# Side-chain swaps in a minibinder against a GNAT domain

The target is a Gcn5-related N-acetyltransferase (GNAT) domain from Eubacteriales.

Target sequence: MQIIKLTNEYKEEVFRMMKVFYASSAVIHKSSDAILTQDIDDCISDNPFIEGYVLKENDSVIGYSMISKNYTTEYGGLCIWIEDLYFKEKARGKGYASVYFKFLEDTYREAVRFKLQVEMENTSAIEAYHKSGYGMSEYRLMTKEMDKN

Starting minibinder: MSEVERMIYRAILFKLGGNKELAREILEAAVAAVGDEEKAKAAAEKYRSYINPNIFMKYYEELVKASQ

Computed backbone of the complex, before any changes:
Amino acid sequence: MQIIKLTNEYKEEVFRMMKVFYASSAVIHKSSDAILTQDIDDCISDNPFIEGYVLKENDSVIGYSMISKNYTTEYGGLCIWIEDLYFKEKARGKGYASVYFKFLEDTYREAVRFKLQVEMENTSAIEAYHKSGYGMSEYRLMTKEMDKN
Amino acid sequence: MSEVERMIYRAILFKLGGNKELAREILEAAVAAVGDEEKAKAAAEKYRSYINPNIFMKYYEELVKASQ
């Protein structure tokens, strides 16, 4: 599997994959098309808080990922948050998630923590993440949605 | 290291979450390509897993401008 930064040439295909991903049971909040487009544009920009990736098998796009970066004071360093990780059906079950996790760990070798969110009903994803060394968080998140319109 | 090189290094370093070895490698590839745009495009392709090619070329163009 080849991993490359998201660029303009992949924008339309990534947008289509995001529509599938955000409509799935893997995503609770169904973000608007405007938000998804803004996410892609930020991934292509020099914004230091977000990165976007295109996942390829040979010359075919098989998925995408988006990550955010923050400082975690409890662990004293960089935290990488895997916001989106999506594989097309034909690319699933090939161990590509673990290849991607190793790429992130090698790229962000200064990171002290990696985080993701998963629906509790998504048992296959939870099993895959456990095999890659992820565990359930001891904390529950509390959120407040701000009106930005 | 020049002021422009230091600024670009810091920008790359932020994108890579503090990976100093990789940030230095990418900066050095951009600096080494000054005066040879084909070499710069090849370097952008080489590092497209870590930095957007358009952002790499933006940094390359700043280095070229500073060299004139």

All structures here are computed rather than measured, as is each verdict on whether a swap strengthens, weakens or preserves binding.

## Design 1

What happens when the binder takes R48→Q, K58→R and Y59→R together? Its loop residue R48 rests on target I4 and pairs backbones with target K5. In helix 4, K58 forms a salt bridge with target D46, while Y59 has no lasting contact.

The combination is predicted to be very harmful, so the starting sequence remains the working design. No reliable bound arrangement emerges, and no single swap can be blamed.

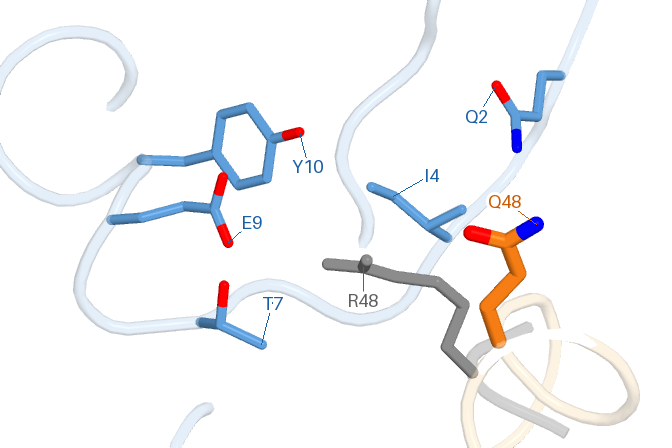
R48→Q overlaid on the earlier pose near target Q2, I4, T7, E9 and Y10, with the old side chain gray, the new one orange and target residues blue. Each close-up shows one of several predicted models, with close polar atoms joined by dashes; only those that persist from model to model count as bonds in the text.

## Design 2

Binder G17 lies in a loop that grazes target L78, Y108 and E110. How does G17→Y fare?

It is predicted to be severely harmful and is dropped. The binder's placement becomes uncertain, perhaps because a large ring cannot fit where glycine, with no side chain, approaches the target.

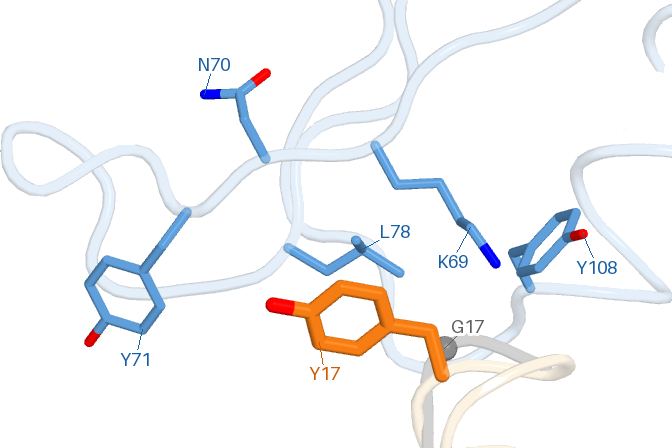
G17→Y beside target K69, N70, Y71, L78 and Y108.

## Design 3

What does G17→F do at the same binder position, next to target L78, Y108 and E110?

This swap too is predicted to be very harmful, and glycine stays. No convincing complex forms. Phenylalanine lacks tyrosine's hydroxyl, so the likelier problem is added bulk or the loss of glycine's backbone freedom.

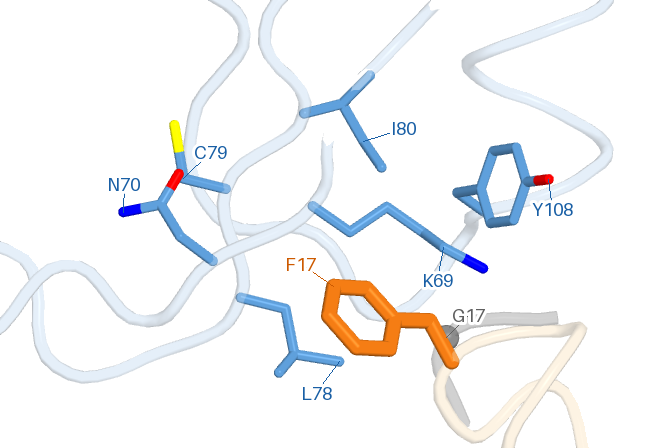
G17→F beside target K69, N70, L78, C79, I80 and Y108.

## Design 4

The binder's loop residue N19 hydrogen-bonds to the backbone of target T107 and leans on target R109. What follows from N19→D?

The prediction is strongly harmful, so N19 is kept. The model cannot place this variant reliably. Aspartate matches asparagine in size, but it cannot donate a hydrogen bond to a backbone carbonyl, and its charge may suit nearby target D106 and E110 poorly.

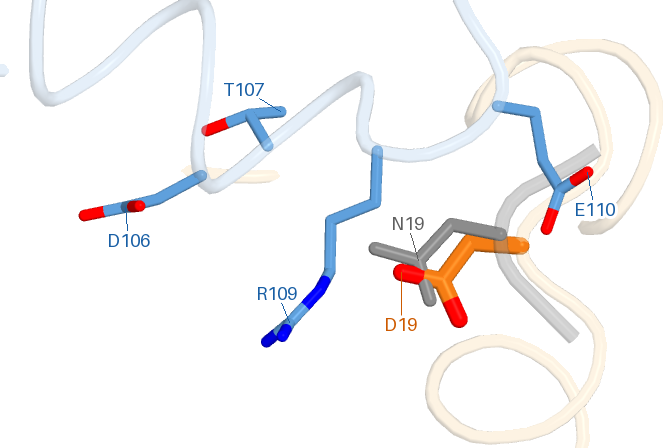
N19→D with target D106, T107, R109 and E110.

## Design 5

Binder M7, in helix 1, makes no consistent contact with the target. What is the effect of M7→E?

The swap is predicted to be helpful and joins the working design. E7 has no steady partner on the target either, although binder K15 now packs against target D46. Any benefit is probably indirect, since contacts at position 7 do not explain it.

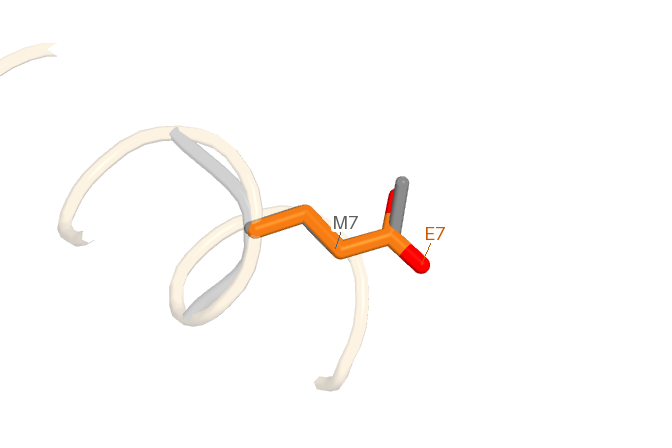
M7→E, with no target residue near enough to draw.

## Design 6

How does the binder respond to G17→T, at the loop glycine that skims target L78, Y108 and E110?

Threonine is predicted to be highly harmful and is not adopted. Again there is no dependable binding mode. Since even a modest side chain does this, the loop may need glycine's tiny size or the backbone angles it allows.

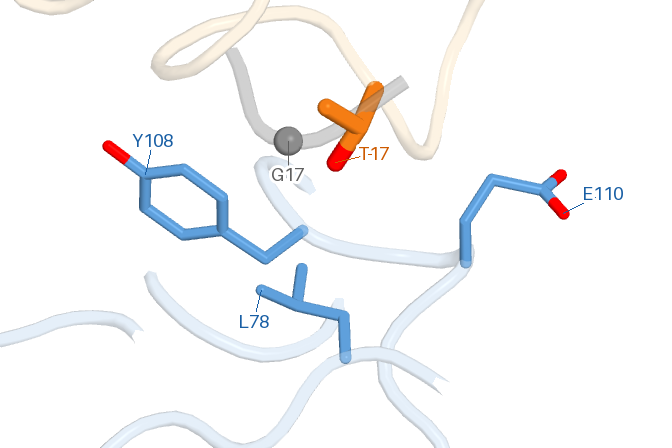
G17→T overlaid on the earlier pose, near target L78, Y108 and E110.

## Design 7

In the binder's helix 1, F14 lies against target P48. What comes of F14→V?

This change is predicted to be helpful, and the working design now carries both E7 and V14. Valine keeps the contact with target P48, and its backbone gains a hydrogen bond to target K69. The smaller side chain may let the helix settle closer.

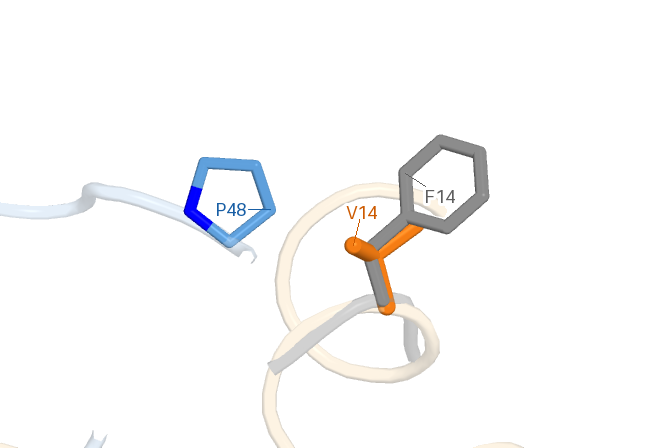
F14→V next to target P48.

## Design 8

Binder loop residue Y50 rests on target F103 and T107, while in helix 4, I55 touches target D46 and K58 pairs with its charge. What if Y50→V, I55→V and K58→I come together?

The set is predicted to be very harmful and is discarded. No trustworthy complex remains. Losing the aromatic packing or the salt bridge could matter, but these effects cannot be separated.

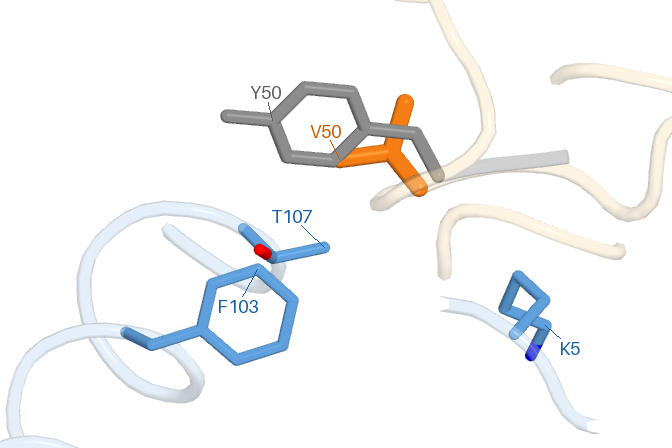
Y50→V with target K5, F103 and T107.

## Design 9

What does R48→Q do alone, given that this binder arginine lies on target I4 and shares a backbone hydrogen bond with target K5?

It is predicted to be harmless, and with no gain the working design keeps R48. Glutamine preserves both contacts, neither of which requires a charge. This suggests that the damage in design 1 involves its other swaps.

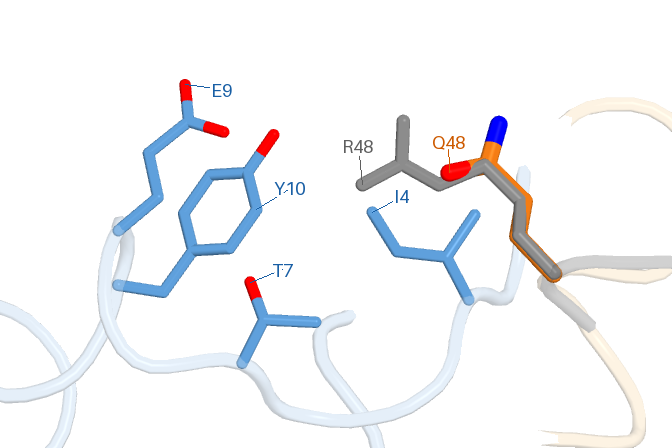
R48→Q near target I4, T7, E9 and Y10.

## Design 10

Binder I55 sets a hydrocarbon side chain from helix 4 against the acidic target D46. How does I55→R compare?

The prediction is harmless, leaving the working design unchanged. R55 forms a salt bridge with target D46, and binder K15 gains a hydrogen bond to the backbone of target I50. However, binder K58 loses its own bridge to D46, and binder N52 lets go of target K5 and L6. The gains and losses plausibly cancel.

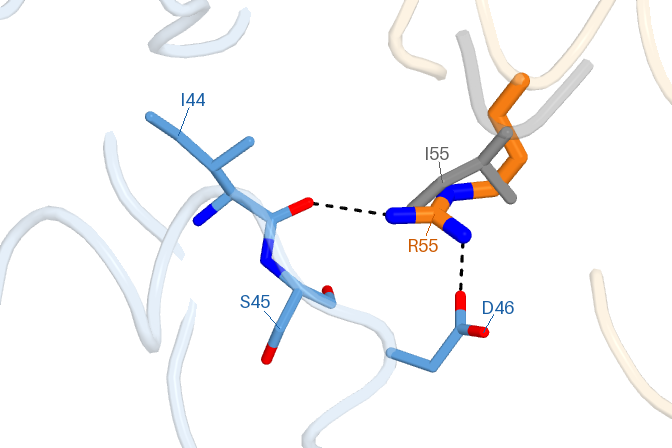
I55→R beside target I44, S45 and D46.

## Design 11

What results from K15→I, N19→Q and S49→L in the binder? K15, in helix 1, bridges to target E51, touches D46 and hydrogen-bonds with N47, K69 and Y108. In the loops, N19 bonds to the backbone of target D106 and T107, while S49 bonds to that of target I3 and touches target F103.

Together they are predicted to be severely harmful, and none is kept. The binder finds no reliable position. Each swap alters a hydrogen-bonding side chain, so any could contribute.

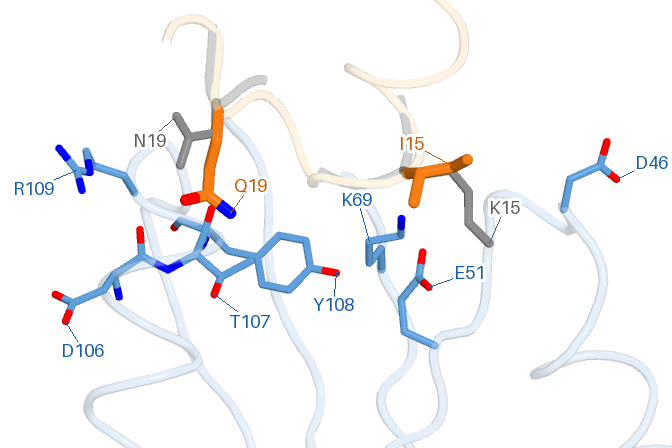
K15→I and N19→Q overlaid on the earlier pose, with target D46, E51, K69, D106, T107, Y108 and R109.

## Design 12

Binder E37 in helix 3 and Y59 in helix 4 lack stable target contacts, while I55 presses on target D46. Where do E37→P, I55→T and Y59→R lead?

The trio is predicted to be helpful and enters the working design. R59 forms a salt bridge with target D46, T55 only brushes that residue, and P37 has no steady contact. As in design 10, binder K15 gains the backbone of target I50, while binder K58 loses its bridge and N52 its hold on target K5 and L6. Position 59 may present a positive charge better, but no swap can claim the credit alone.

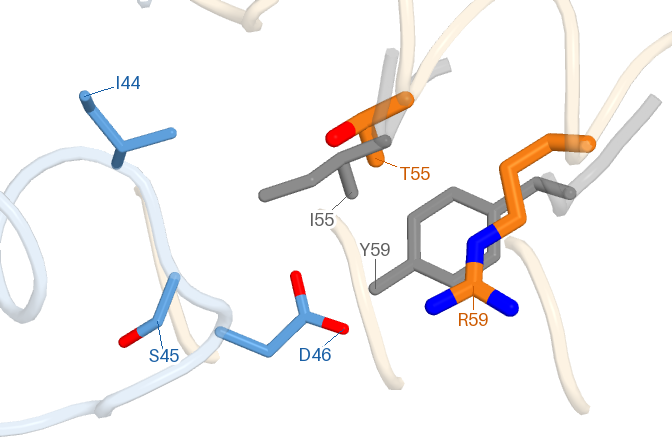
I55→T and Y59→R near target I44, S45 and D46.

## Design 13

Binder K15 now hydrogen-bonds to the backbone of target S45, N47 and I50, touches D46 and pairs with E51, while its own backbone bonds to target K69 and Y108. What does K15→I do by itself?

On its own it is predicted to be highly harmful, so lysine stays. No credible complex is found. Isoleucine has neither the reach nor the charged amino group that probably holds this polar network together.

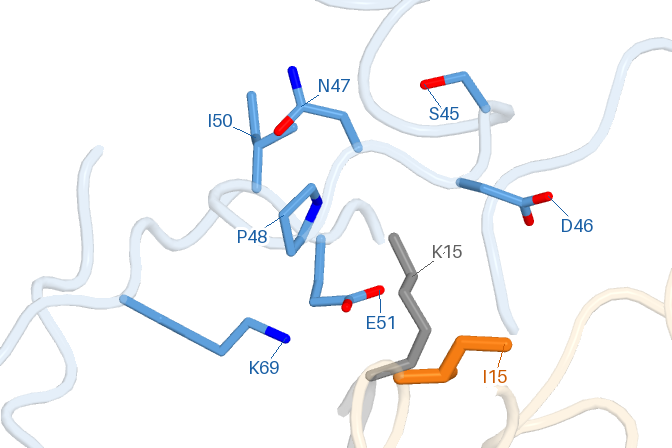
K15→I overlaid on the earlier pose, among target S45, D46, N47, P48, I50, E51 and K69.

## Design 14

The binder's loop residue G18 makes glancing contact with target E110. How is G18→N received?

The swap is predicted to be harmless, though it is not carried forward. Asparagine touches target E110 just as lightly, suggesting that position 18 has room or backbone tolerance that position 17 lacks.

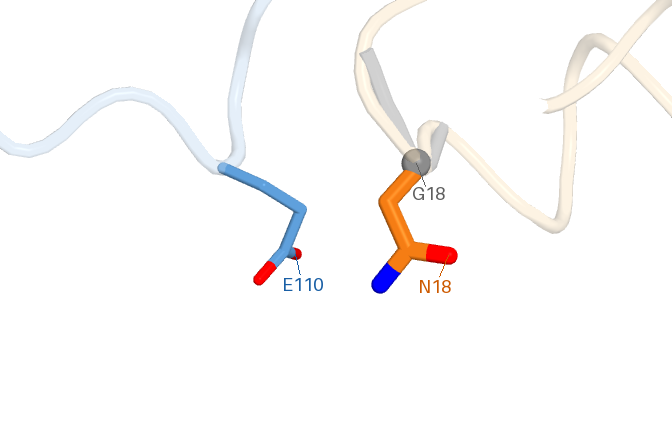
G18→N beside target E110.

## Design 15

What happens with L16→V, G17→R and R48→M? Binder L16, in helix 1, lightly contacts target K69, T107 and Y108. Binder G17 grazes target L78, Y108 and E110, and binder R48 engages target I4 and K5.

This design is set aside, as the swaps are predicted to be very harmful. Its docking is unresolved. Earlier swaps make the loss of G17 the leading suspect, without clearing the other two.

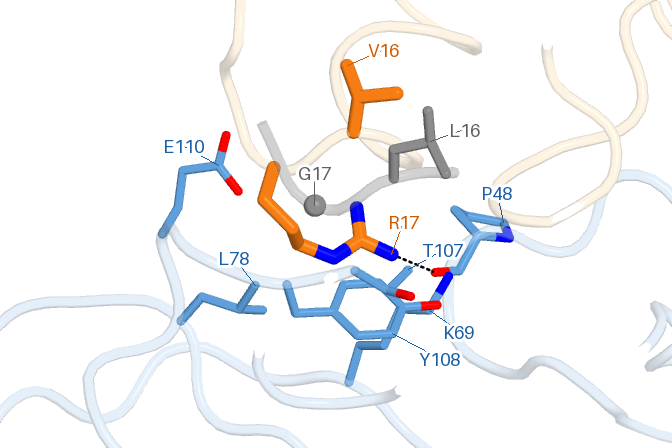
G17→R and L16→V with target P48, K69, L78, T107, Y108 and E110.

## Design 16

Binder M1, at the chain's start, has no regular target contact, K15 feeds the polar network around target E51, and R59 bridges to target D46. How do M1→S, K15→A and R59→L fare?

They are predicted to be strongly harmful, and the working design stands. No bound geometry can be trusted. Removing K15 could suffice, judging by design 13, although losing the R59 bridge may add to it.

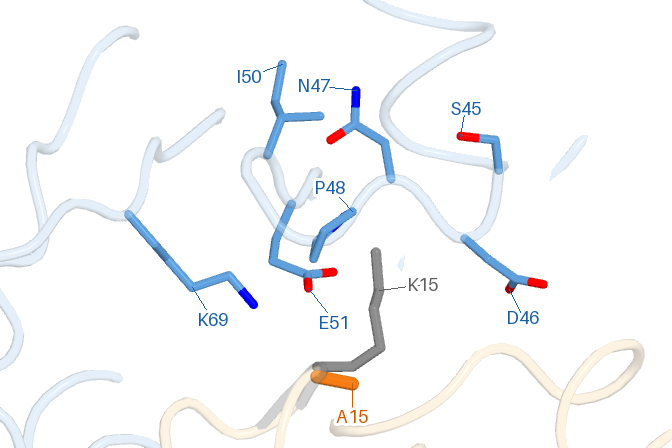
K15→A among target S45, D46, N47, P48, I50, E51 and K69.

## Design 17

Binder N19 hydrogen-bonds from its loop to the backbone of target D106 and T107. What does N19→E bring?

Glutamate is predicted to be very harmful and is rejected. E19 lies against target R109 but close to the like charge of target E110. Binder K15 loses its backbone bond to target Y108, and binder E21 its salt bridge with target R109. As with aspartate, replacing a hydrogen-bond donor with a negative charge is the likely cause.

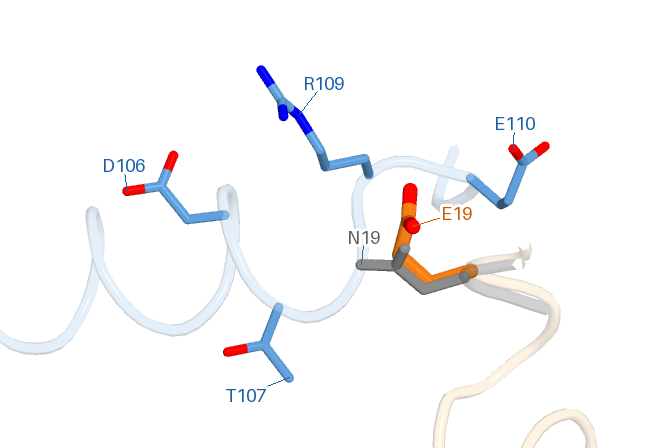
N19→E with target D106, T107, R109 and E110.

## What this target wants from a binder

The best design carries M7→E, F14→V, E37→P, I55→T and Y59→R. It is predicted to bind far better than the start, with a confidently modelled interface.

Final sequence: MSEVEREIYRAILVKLGGNKELAREILEAAVAAVGDPEKAKAAAEKYRSYINPNTFMKRYEELVKASQ

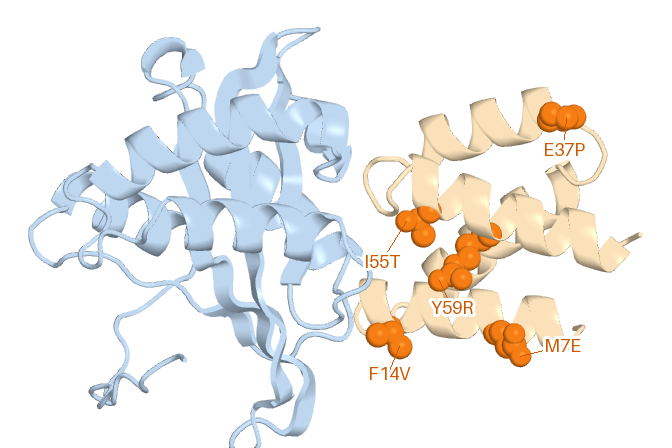
The final complex, with the target pale blue, the binder pale orange and side chains that differ from the start as orange spheres.

The predictions favor lysine at binder position 15, pairing with target E51 and bonding to the surrounding backbone. Nearby, they favor valine over phenylalanine at 14, glycine at 17 and asparagine's neutral amide at 19, while binder E21 pairs with target R109.

Binder residues 48 to 50 cover target I3, I4, K5, F103 and T107. Position 48 accepts arginine or glutamine, whereas S49 and Y50 are safest retained, though neither is tested alone. Target D46 draws a positive partner from helix 4, which is R59 in the best design.

The predictions argue against replacing G17, putting a hydrophobic residue in place of K15, or placing an acid at binder position 19.